Student: The target is SsrA-binding protein from an Elusimicrobiota bacterium: MSKAQSKNILNTNRKAHHRYHILETVEAGIVLTGSEVKSAKTGGLNLSDSYAVLKNGEAWLLNCHIAPYAYDALGMRQAEPTRSRKLLLKKQEIAKMMSKAQAKGWTVIPVEVYVNEKGLVKVLLGLAQGKSGPDRRDDIKRKDLERELGRKYKLH

The starting design is a 94-residue minibinder: GLSPIEQRVIESGDKYPEEDEDELEALANEAYDDFQDYLKDKGLPEENLFLGFLYDEKEKRVLAVFRAKNKDGEDVYYAIKKDEDGKPIIEELD

Predicted structure:
Amino acid sequence: MSKAQSKNILNTNRKAHHRYHILETVEAGIVLTGSEVKSAKTGGLNLSDSYAVLKNGEAWLLNCHIAPYAYDALGMRQAEPTRSRKLLLKKQEIAKMMSKAQAKGWTVIPVEVYVNEKGLVKVLLGLAQGKSGPDRRDDIKRKDLERELGRKYKLH
Amino acid sequence: GLSPIEQRVIESGDKYPEEDEDELEALANEAYDDFQDYLKDKGLPEENLFLGFLYDEKEKRVLAVFRAKNKDGEDVYYAIKKDEDGKPIIEELD
Repeated sequence: MSKAQSKNILNTNRKAHHRYHILETVEAGIVLTGSEVKSAKTGGLNLSDSYAVLKNGEAWLLNCHIAPYAYDALGMRQAEPTRSRKLLLKKQEIAKMMSKAQAKGWTVIPVEVYVNEKGLVKVLLGLAQGKSGPDRRDDIKRKDLERELGRKYKLH
Repeated sequence: GLSPIEQRVIESGDKYPEEDEDELEALANEAYDDFQDYLKDKGLPEENLFLGFLYDEKEKRVLAVFRAKNKDGEDVYYAIKKDEDGKPIIEELD
């Protein structure tokens, strides 16, 4: 509270806080179209069913819903609201997160999305320990989304 | 299996200058909008994927790299950069 309130929170993943102890956090950038930025800044972004995937030295945000900003006239060219989105992190940070998660049995989850003082949309990733045993349905959903990412990213 | 371009993008992640991540994000967001306009203007399929960055050693600048489809539905890779006047240049990668 002693620092200026320069952070504008766009969405918080309440499921993450309910199901996990968030032990460490890392800020990531996210690559968005201008339309997606406008939608996110006006309440159109929802993290509740999203997952973070760290693989091959890269980080992705999967199944994060960003509502279309345009209405009916633009619907014929509308981007997929839950498309996979590249997260921007240094490779060293990705490697550190993966190493800690594997060594300690932790999971990487999206915690919140906010706008920084430069007007850029940021995703806070958390290294998290489940408060109870593994959730099999959540694991299946995550693996399905990872498989879909693999198809779109590795086209022959 | 990753394409040669996709592999180059993954391998280049640590090899460009110590750019501020905010600057890279802003660059990529602007390039994304420019690339969407390019696809629309060319009448090409608008489905695309931002892959990351490559560093152009000759011009000493970062390129935003995308994958999209040609009219036959085949993957084509593009680099987005700016000319001296700040206008976008979109070039197909080989």

Where does it sit?

Tutor: The binder's second helix crosses target Val31, Leu88 and Leu120, beside Lys118 and Lys122. Its first helix reaches target Lys91, and its first strand runs past target Lys86 and Tyr153. All structures and binding changes here are computed predictions, not measurements.

Student: Before I order p.Glu18Gln + p.Lys40Gln + p.Phe50Met + p.Arg67Asp, does it hurt binding?

Tutor: Binder Glu18 has no steady partner, Lys40 lies against target Arg77, Phe50 against target Val31 and Lys86, and Arg67 hydrogen-bonds to the target's Lys152 backbone. Yes, predicted binding suffers greatly. No reliable pose emerges, and no single edit can be blamed.

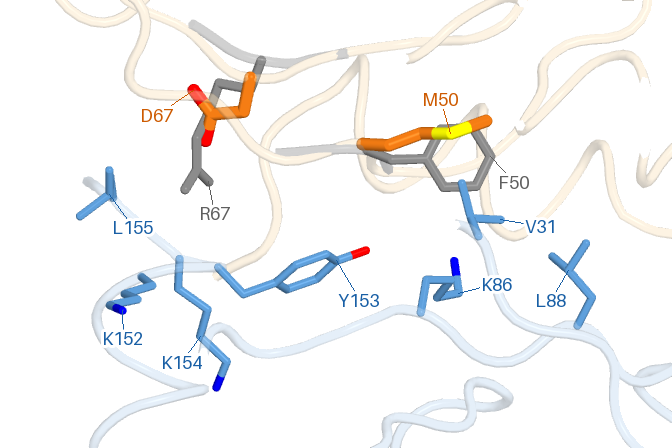
Edits p.Phe50Met + p.Arg67Asp are overlaid on the parent's pose, old side chains gray, new ones orange, and target residues, including Val31, Lys86 and Lys152, blue. These views use one predicted model apiece and draw its polar contacts as dashes; the text goes by what most predictions agree on, which may be fewer bonds.

Student: Is p.Asp22Glu + p.Tyr32Glu + p.Leu49Glu + p.Phe50Leu a gain-of-binding variant?

Tutor: Binder Asp22 pairs with target Lys118 and Lys122, Tyr32 and Phe50 flank target Val31, and Leu49 touches target Trp60 and Tyr153. No, it is predicted to lose heavily, with no dependable pose. Stripping away so much nonpolar surface may contribute.

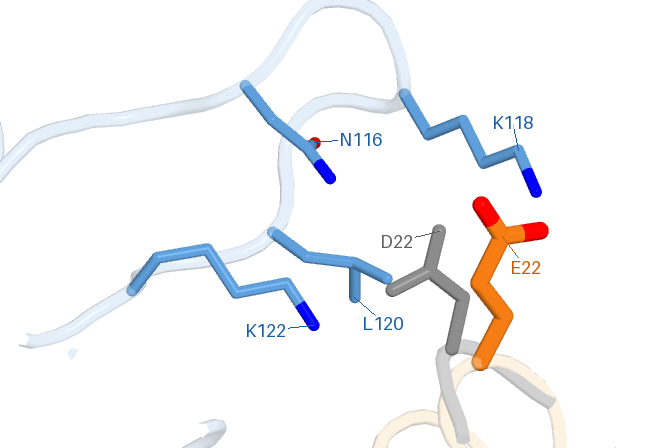
Edit p.Asp22Glu is overlaid on the parent's pose near target Lys118 and Lys122.

Student: Sort p.Asp14Lys + p.Leu51Gln: stronger binder, weaker binder or no change?

Tutor: Binder Asp14 touches target Lys91, while Leu51 meets target Tyr153 and makes a backbone hydrogen bond with Lys86. Much weaker, by prediction. Gln51 keeps only that bond, Lys14 has no steady partner, and binder Ile10 loses its contacts. Repulsion from target Lys91 may loosen the first helix.

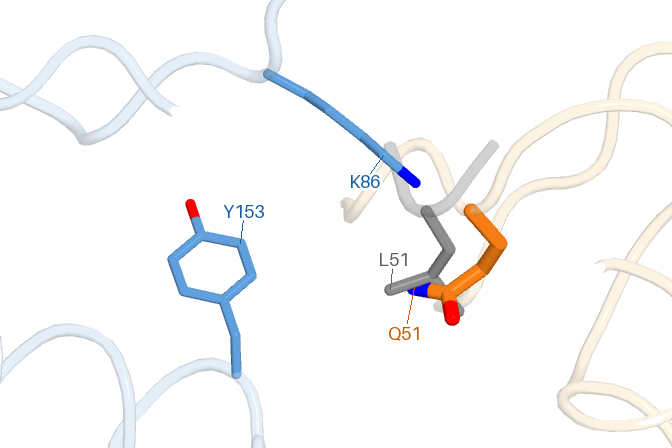
Edit p.Leu51Gln is shown with target Lys86 and Tyr153.

Student: Would p.Glu19Tyr + p.Glu21Thr hurt binding?

Tutor: Binder Glu19, in a loop, grazes target Lys90, whose backbone accepts or donates a hydrogen bond with binder Glu21. No, it is predicted to help, and becomes the parent, the design that further edits build on. Tyr19 still only grazes, but Thr21 rests on target Leu88, and binder Glu25 trades that leucine for the target's Val121 backbone. Threonine probably suits the nonpolar neighbor.

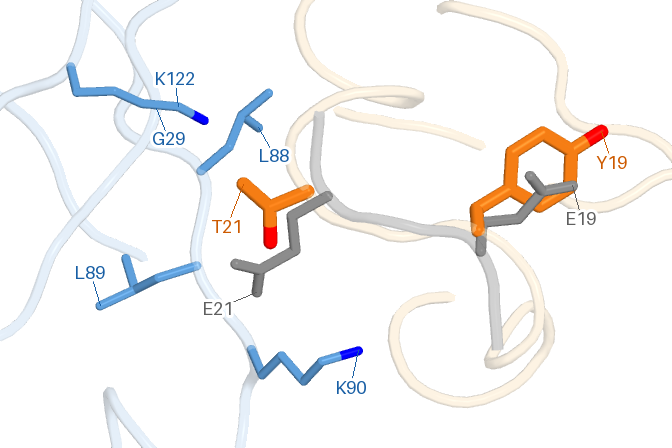
Edits p.Glu19Tyr + p.Glu21Thr are shown with target Leu88 and Lys90.

Student: Does p.Asp22Trp + p.Asn29Phe + p.Gly52Trp + p.Arg67Asp count as a gain?

Tutor: Binder Asp22 holds its two lysines, Asn29 and Arg67 bond to the target backbone at Leu32 and Lys152, and Gly52 skims target Lys86. No, modelled binding falls sharply. There is no trustworthy pose, though three new aromatics could crowd the interface while removing polar bonds.

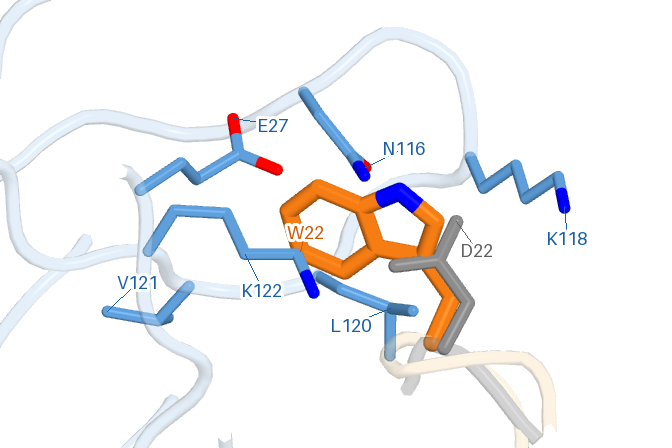
Edit p.Asp22Trp is overlaid on the parent's pose near target Lys118, Leu120 and Lys122.

Student: Which bin takes p.Ile10Thr + p.Gly13Trp: stronger, weaker or unchanged?

Tutor: In the binder's first helix, Ile10 touches target Glu58 and Gly13 brushes target Lys91. Weaker, as modelled. Trp13 reaches target Leu88, but the smaller Thr10 loses target Glu58, and binder Arg67 nears the like-charged target Lys154. Those costs may outweigh the new packing.

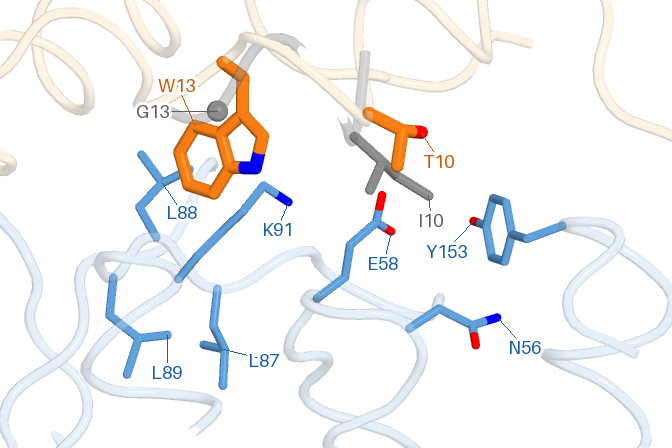
Edits p.Ile10Thr + p.Gly13Trp are shown with target Glu58, Leu88 and Lys91.

Student: Before I order p.Gly13Arg + p.Pro17Ala + p.Glu18Asp + p.Glu25Leu, does binding suffer?

Tutor: Binder Gly13, Pro17 and Glu18 touch little or nothing, while Glu25 lies on target Gly29 and Leu120 and pairs with Lys122. No, predicted binding improves, making this the parent. Leu25 nestles among target Gly29, Val31, Leu88, Leu120 and Lys122, a largely nonpolar patch that plausibly prefers leucine. Credit may be shared: Arg13 bonds to the target backbone at Gly57 and Leu89, Ala17 gains a backbone bond with target Lys90, and binder Asp14 pairs with target Lys91.

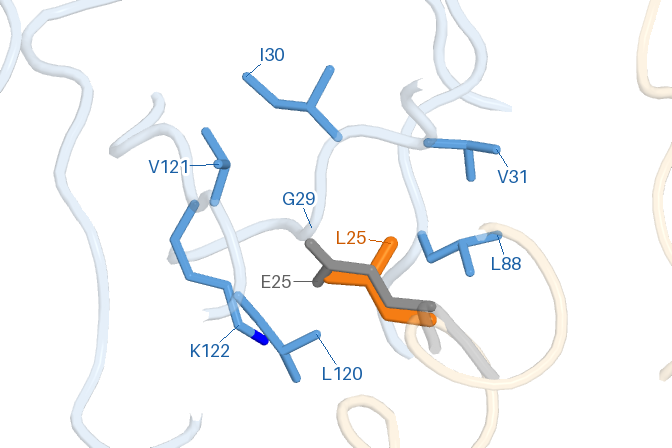
Edit p.Glu25Leu is shown with target Val31, Leu88 and Leu120.

Student: Should p.Leu25Asp + p.Phe50Trp be considered a gain?

Tutor: Binder Leu25 fills that patch, and Phe50 leans on target Val31 and Lys86. No, the computed loss is large. Trp50 adds target Leu88, but Asp25 has only a salt bridge to target Lys122. A short, charged side chain probably leaves the patch poorly covered.

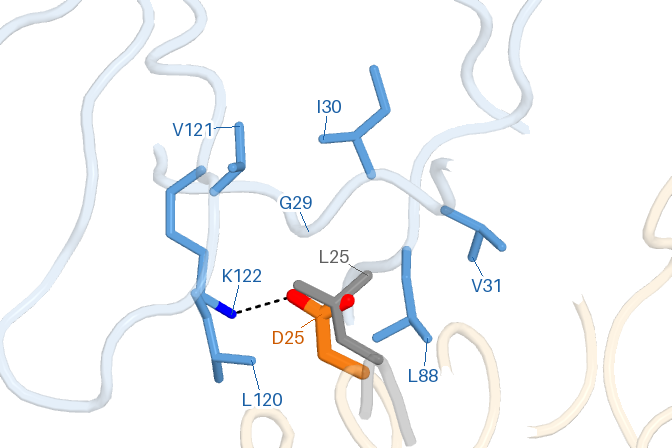
Edit p.Leu25Asp is shown with target Val31, Leu88 and Lys122.

Student: Stronger, weaker or unchanged for p.Asp22Tyr + p.Gln36Asn?

Tutor: Binder Asp22 now bonds to target Asn116 as well as both lysines, and Gln36 touches target Thr33. Far weaker, the prediction says, with no convincing placement. Tyrosine cannot form those salt bridges, a likely cause, though the edits are not separated.

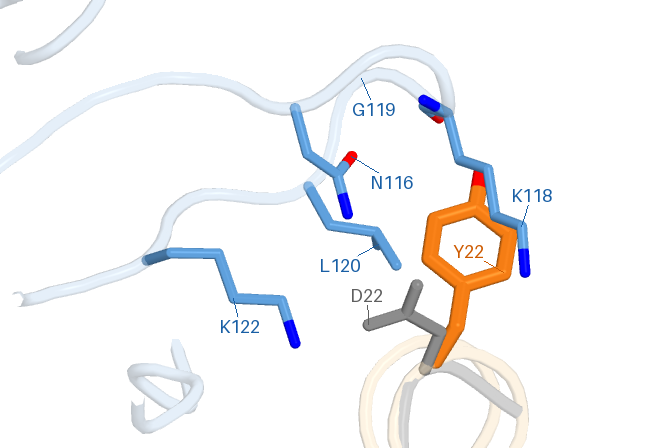
Edit p.Asp22Tyr is overlaid on the parent's pose near target Asn116, Lys118 and Lys122.

Student: Does p.Asp20Glu + p.Leu25Lys + p.Leu49Met + p.Leu51Phe hurt binding?

Tutor: Binder Asp20 pairs with target Lys118, Leu25 covers the nonpolar patch, and Leu49 and Leu51 meet target Trp60 and Lys86 respectively. Yes, predicted binding suffers badly, and the pose is unresolved. Lys25 may put an unwelcome positive charge beside target Lys122.

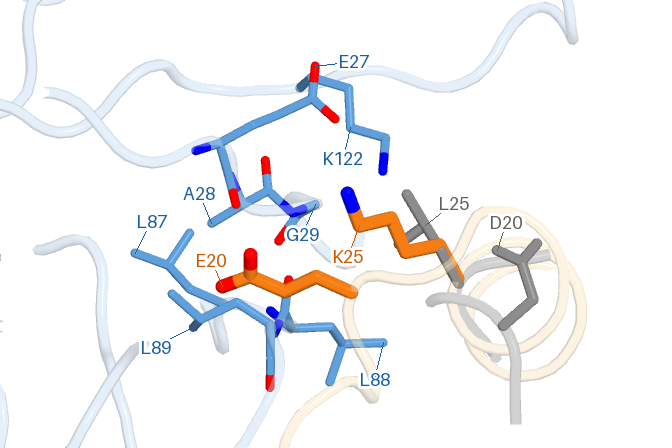
Edits p.Asp20Glu + p.Leu25Lys are overlaid on the parent's pose near target Gly29, Leu88 and Lys122.

Student: Is p.Leu24Ile + p.Ala28Gln a gain-of-binding variant?

Tutor: On the binder's second helix, Leu24 skims target Leu88 and Ala28 sits against target Val31. No, a steep loss is predicted, without a reliable pose. Glutamine may not fit where alanine does, or isoleucine's branching may disturb the helix.

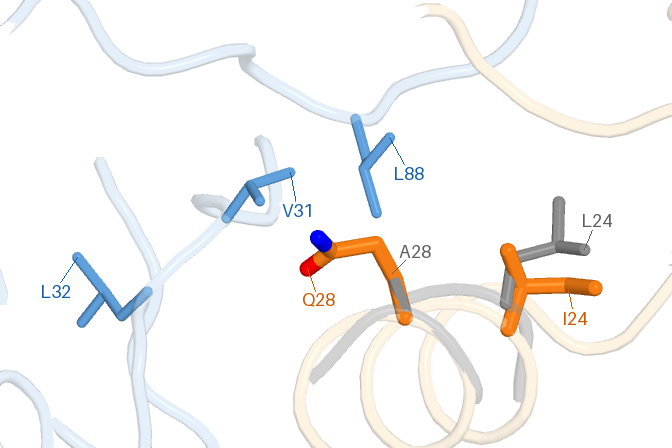
Edits p.Leu24Ile + p.Ala28Gln are shown with target Val31 and Leu88.

Student: How would you bin p.Glu47Tyr + p.Leu51Val?

Tutor: Binder Glu47, in a loop, has no steady partner, and Leu51 has its backbone bond with target Lys86. Essentially no predicted change, so the parent stays. Tyr47 only brushes target Lys152, and Val51 keeps the bond, consistent with valine's liking for strands.

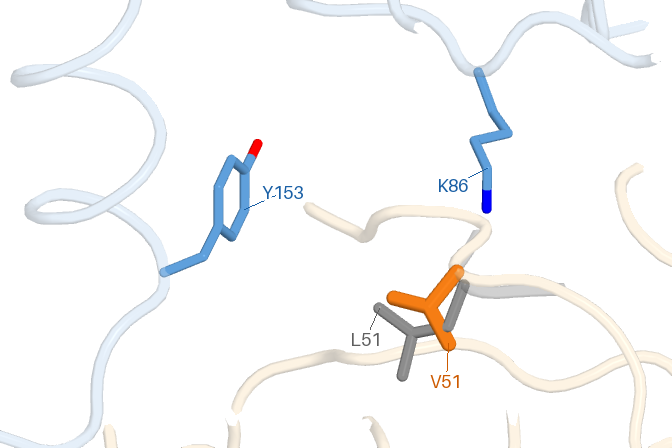
Edit p.Leu51Val is shown with target Lys86 and Tyr153.

Student: Would ordering p.Tyr19Trp + p.Leu24Pro + p.Glu47Lys + p.Leu51Arg cost me binding?

Tutor: Binder Tyr19 and Leu51 make backbone bonds with target Lys90 and Lys86; the other two touch little. Yes, modelled binding drops greatly. Arg51 pairs with target Glu58 but lies near Lys86, Lys47 approaches target Lys152, and both backbone bonds to target Lys90 vanish. Charge repulsion and a proline within the helix could each contribute.

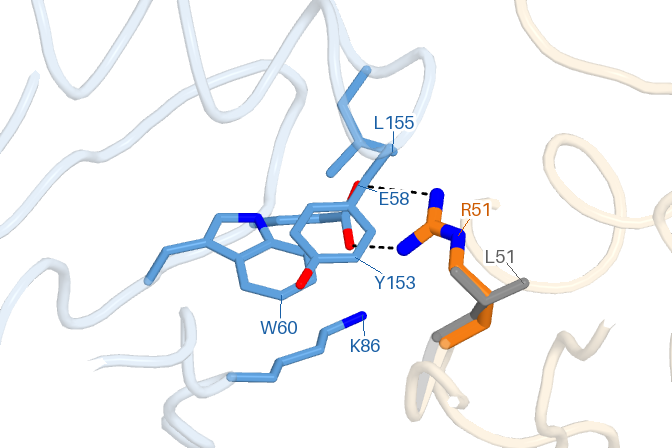
Edit p.Leu51Arg is shown with target Glu58, Trp60 and Lys86.

Student: Does p.Ala26Ile + p.Leu49Ala gain binding?

Tutor: Binder Ala26 grazes target Leu120, and Leu49 touches target Trp60 and Tyr153. No, it is predicted to be about neutral, and is not kept. Ile26 settles against target Leu120, while Ala49 keeps only target Tyr153. The effects may cancel, or both may be small.

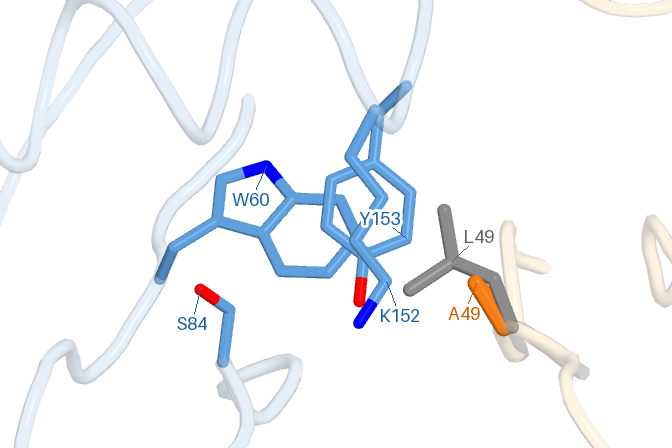
Edit p.Leu49Ala is shown with target Trp60 and Tyr153.

Student: Sort p.Tyr32Ser + p.Glu46Gln: stronger, weaker or no change?

Tutor: Binder Tyr32 lies against target Val31, Thr33 and Arg83, hydrogen-bonding to the arginine; Glu46 has no steady partner in this parent. Stronger, by prediction, so both edits are kept. Ser32 only skims the target, Gln46 holds nothing, and binder Asp20 loses its salt bridge. The contacts do not explain this gain.

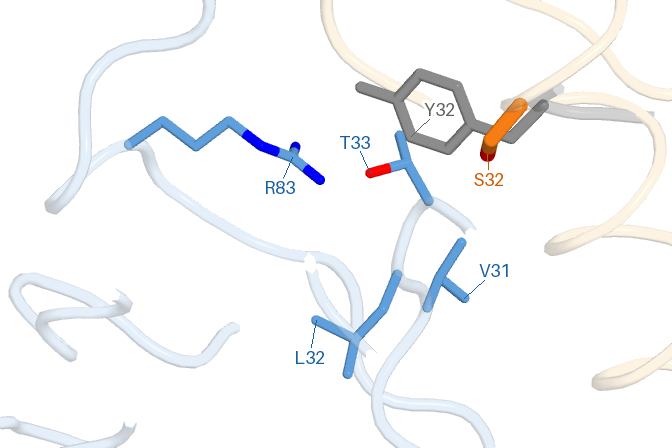
Edit p.Tyr32Ser is shown with target Val31, Thr33 and Arg83.

Student: Which design is best overall?

Tutor: That one, predicted to bind far better than the start, with a confidently modelled interface. It carries p.Gly13Arg + p.Pro17Ala + p.Glu18Asp + p.Glu19Tyr + p.Glu21Thr + p.Glu25Leu + p.Tyr32Ser + p.Glu46Gln: GLSPIEQRVIESRDKYADYDTDELLALANEASDDFQDYLKDKGLPQENLFLGFLYDEKEKRVLAVFRAKNKDGEDVYYAIKKDEDGKPIIEELD

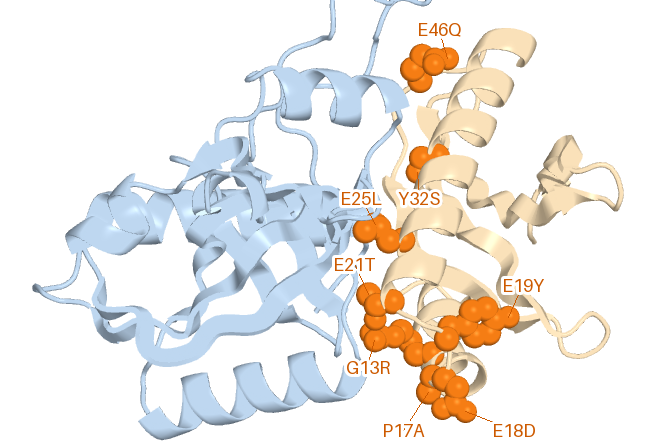
The whole complex shows the target pale blue, the binder pale orange and the changed side chains as orange spheres.

Student: What does this target want from a binder?

Tutor: Edits always come in groups here, so each position's role is inferred. On the binder's second helix, the predictions favor Leu25 on the target's Val31, Leu88 and Leu120 patch, Thr21 beside it, a small Ala28, and an acidic Asp22 between target Lys118 and Lys122. Binder Arg13 and Asn29 bond to the target backbone, Asp14 pairs with target Lys91, and the following loop holds target Lys90. Binder positions 49 to 51 do best nonpolar, with alanine tolerated at 49 and valine at 51, while 32 needs no aromatic ring. The predictions disfavor variants that put charge at 25, replace Asp22, enlarge Ala28 or bring positive side chains against the target's lysines without a compensating partner.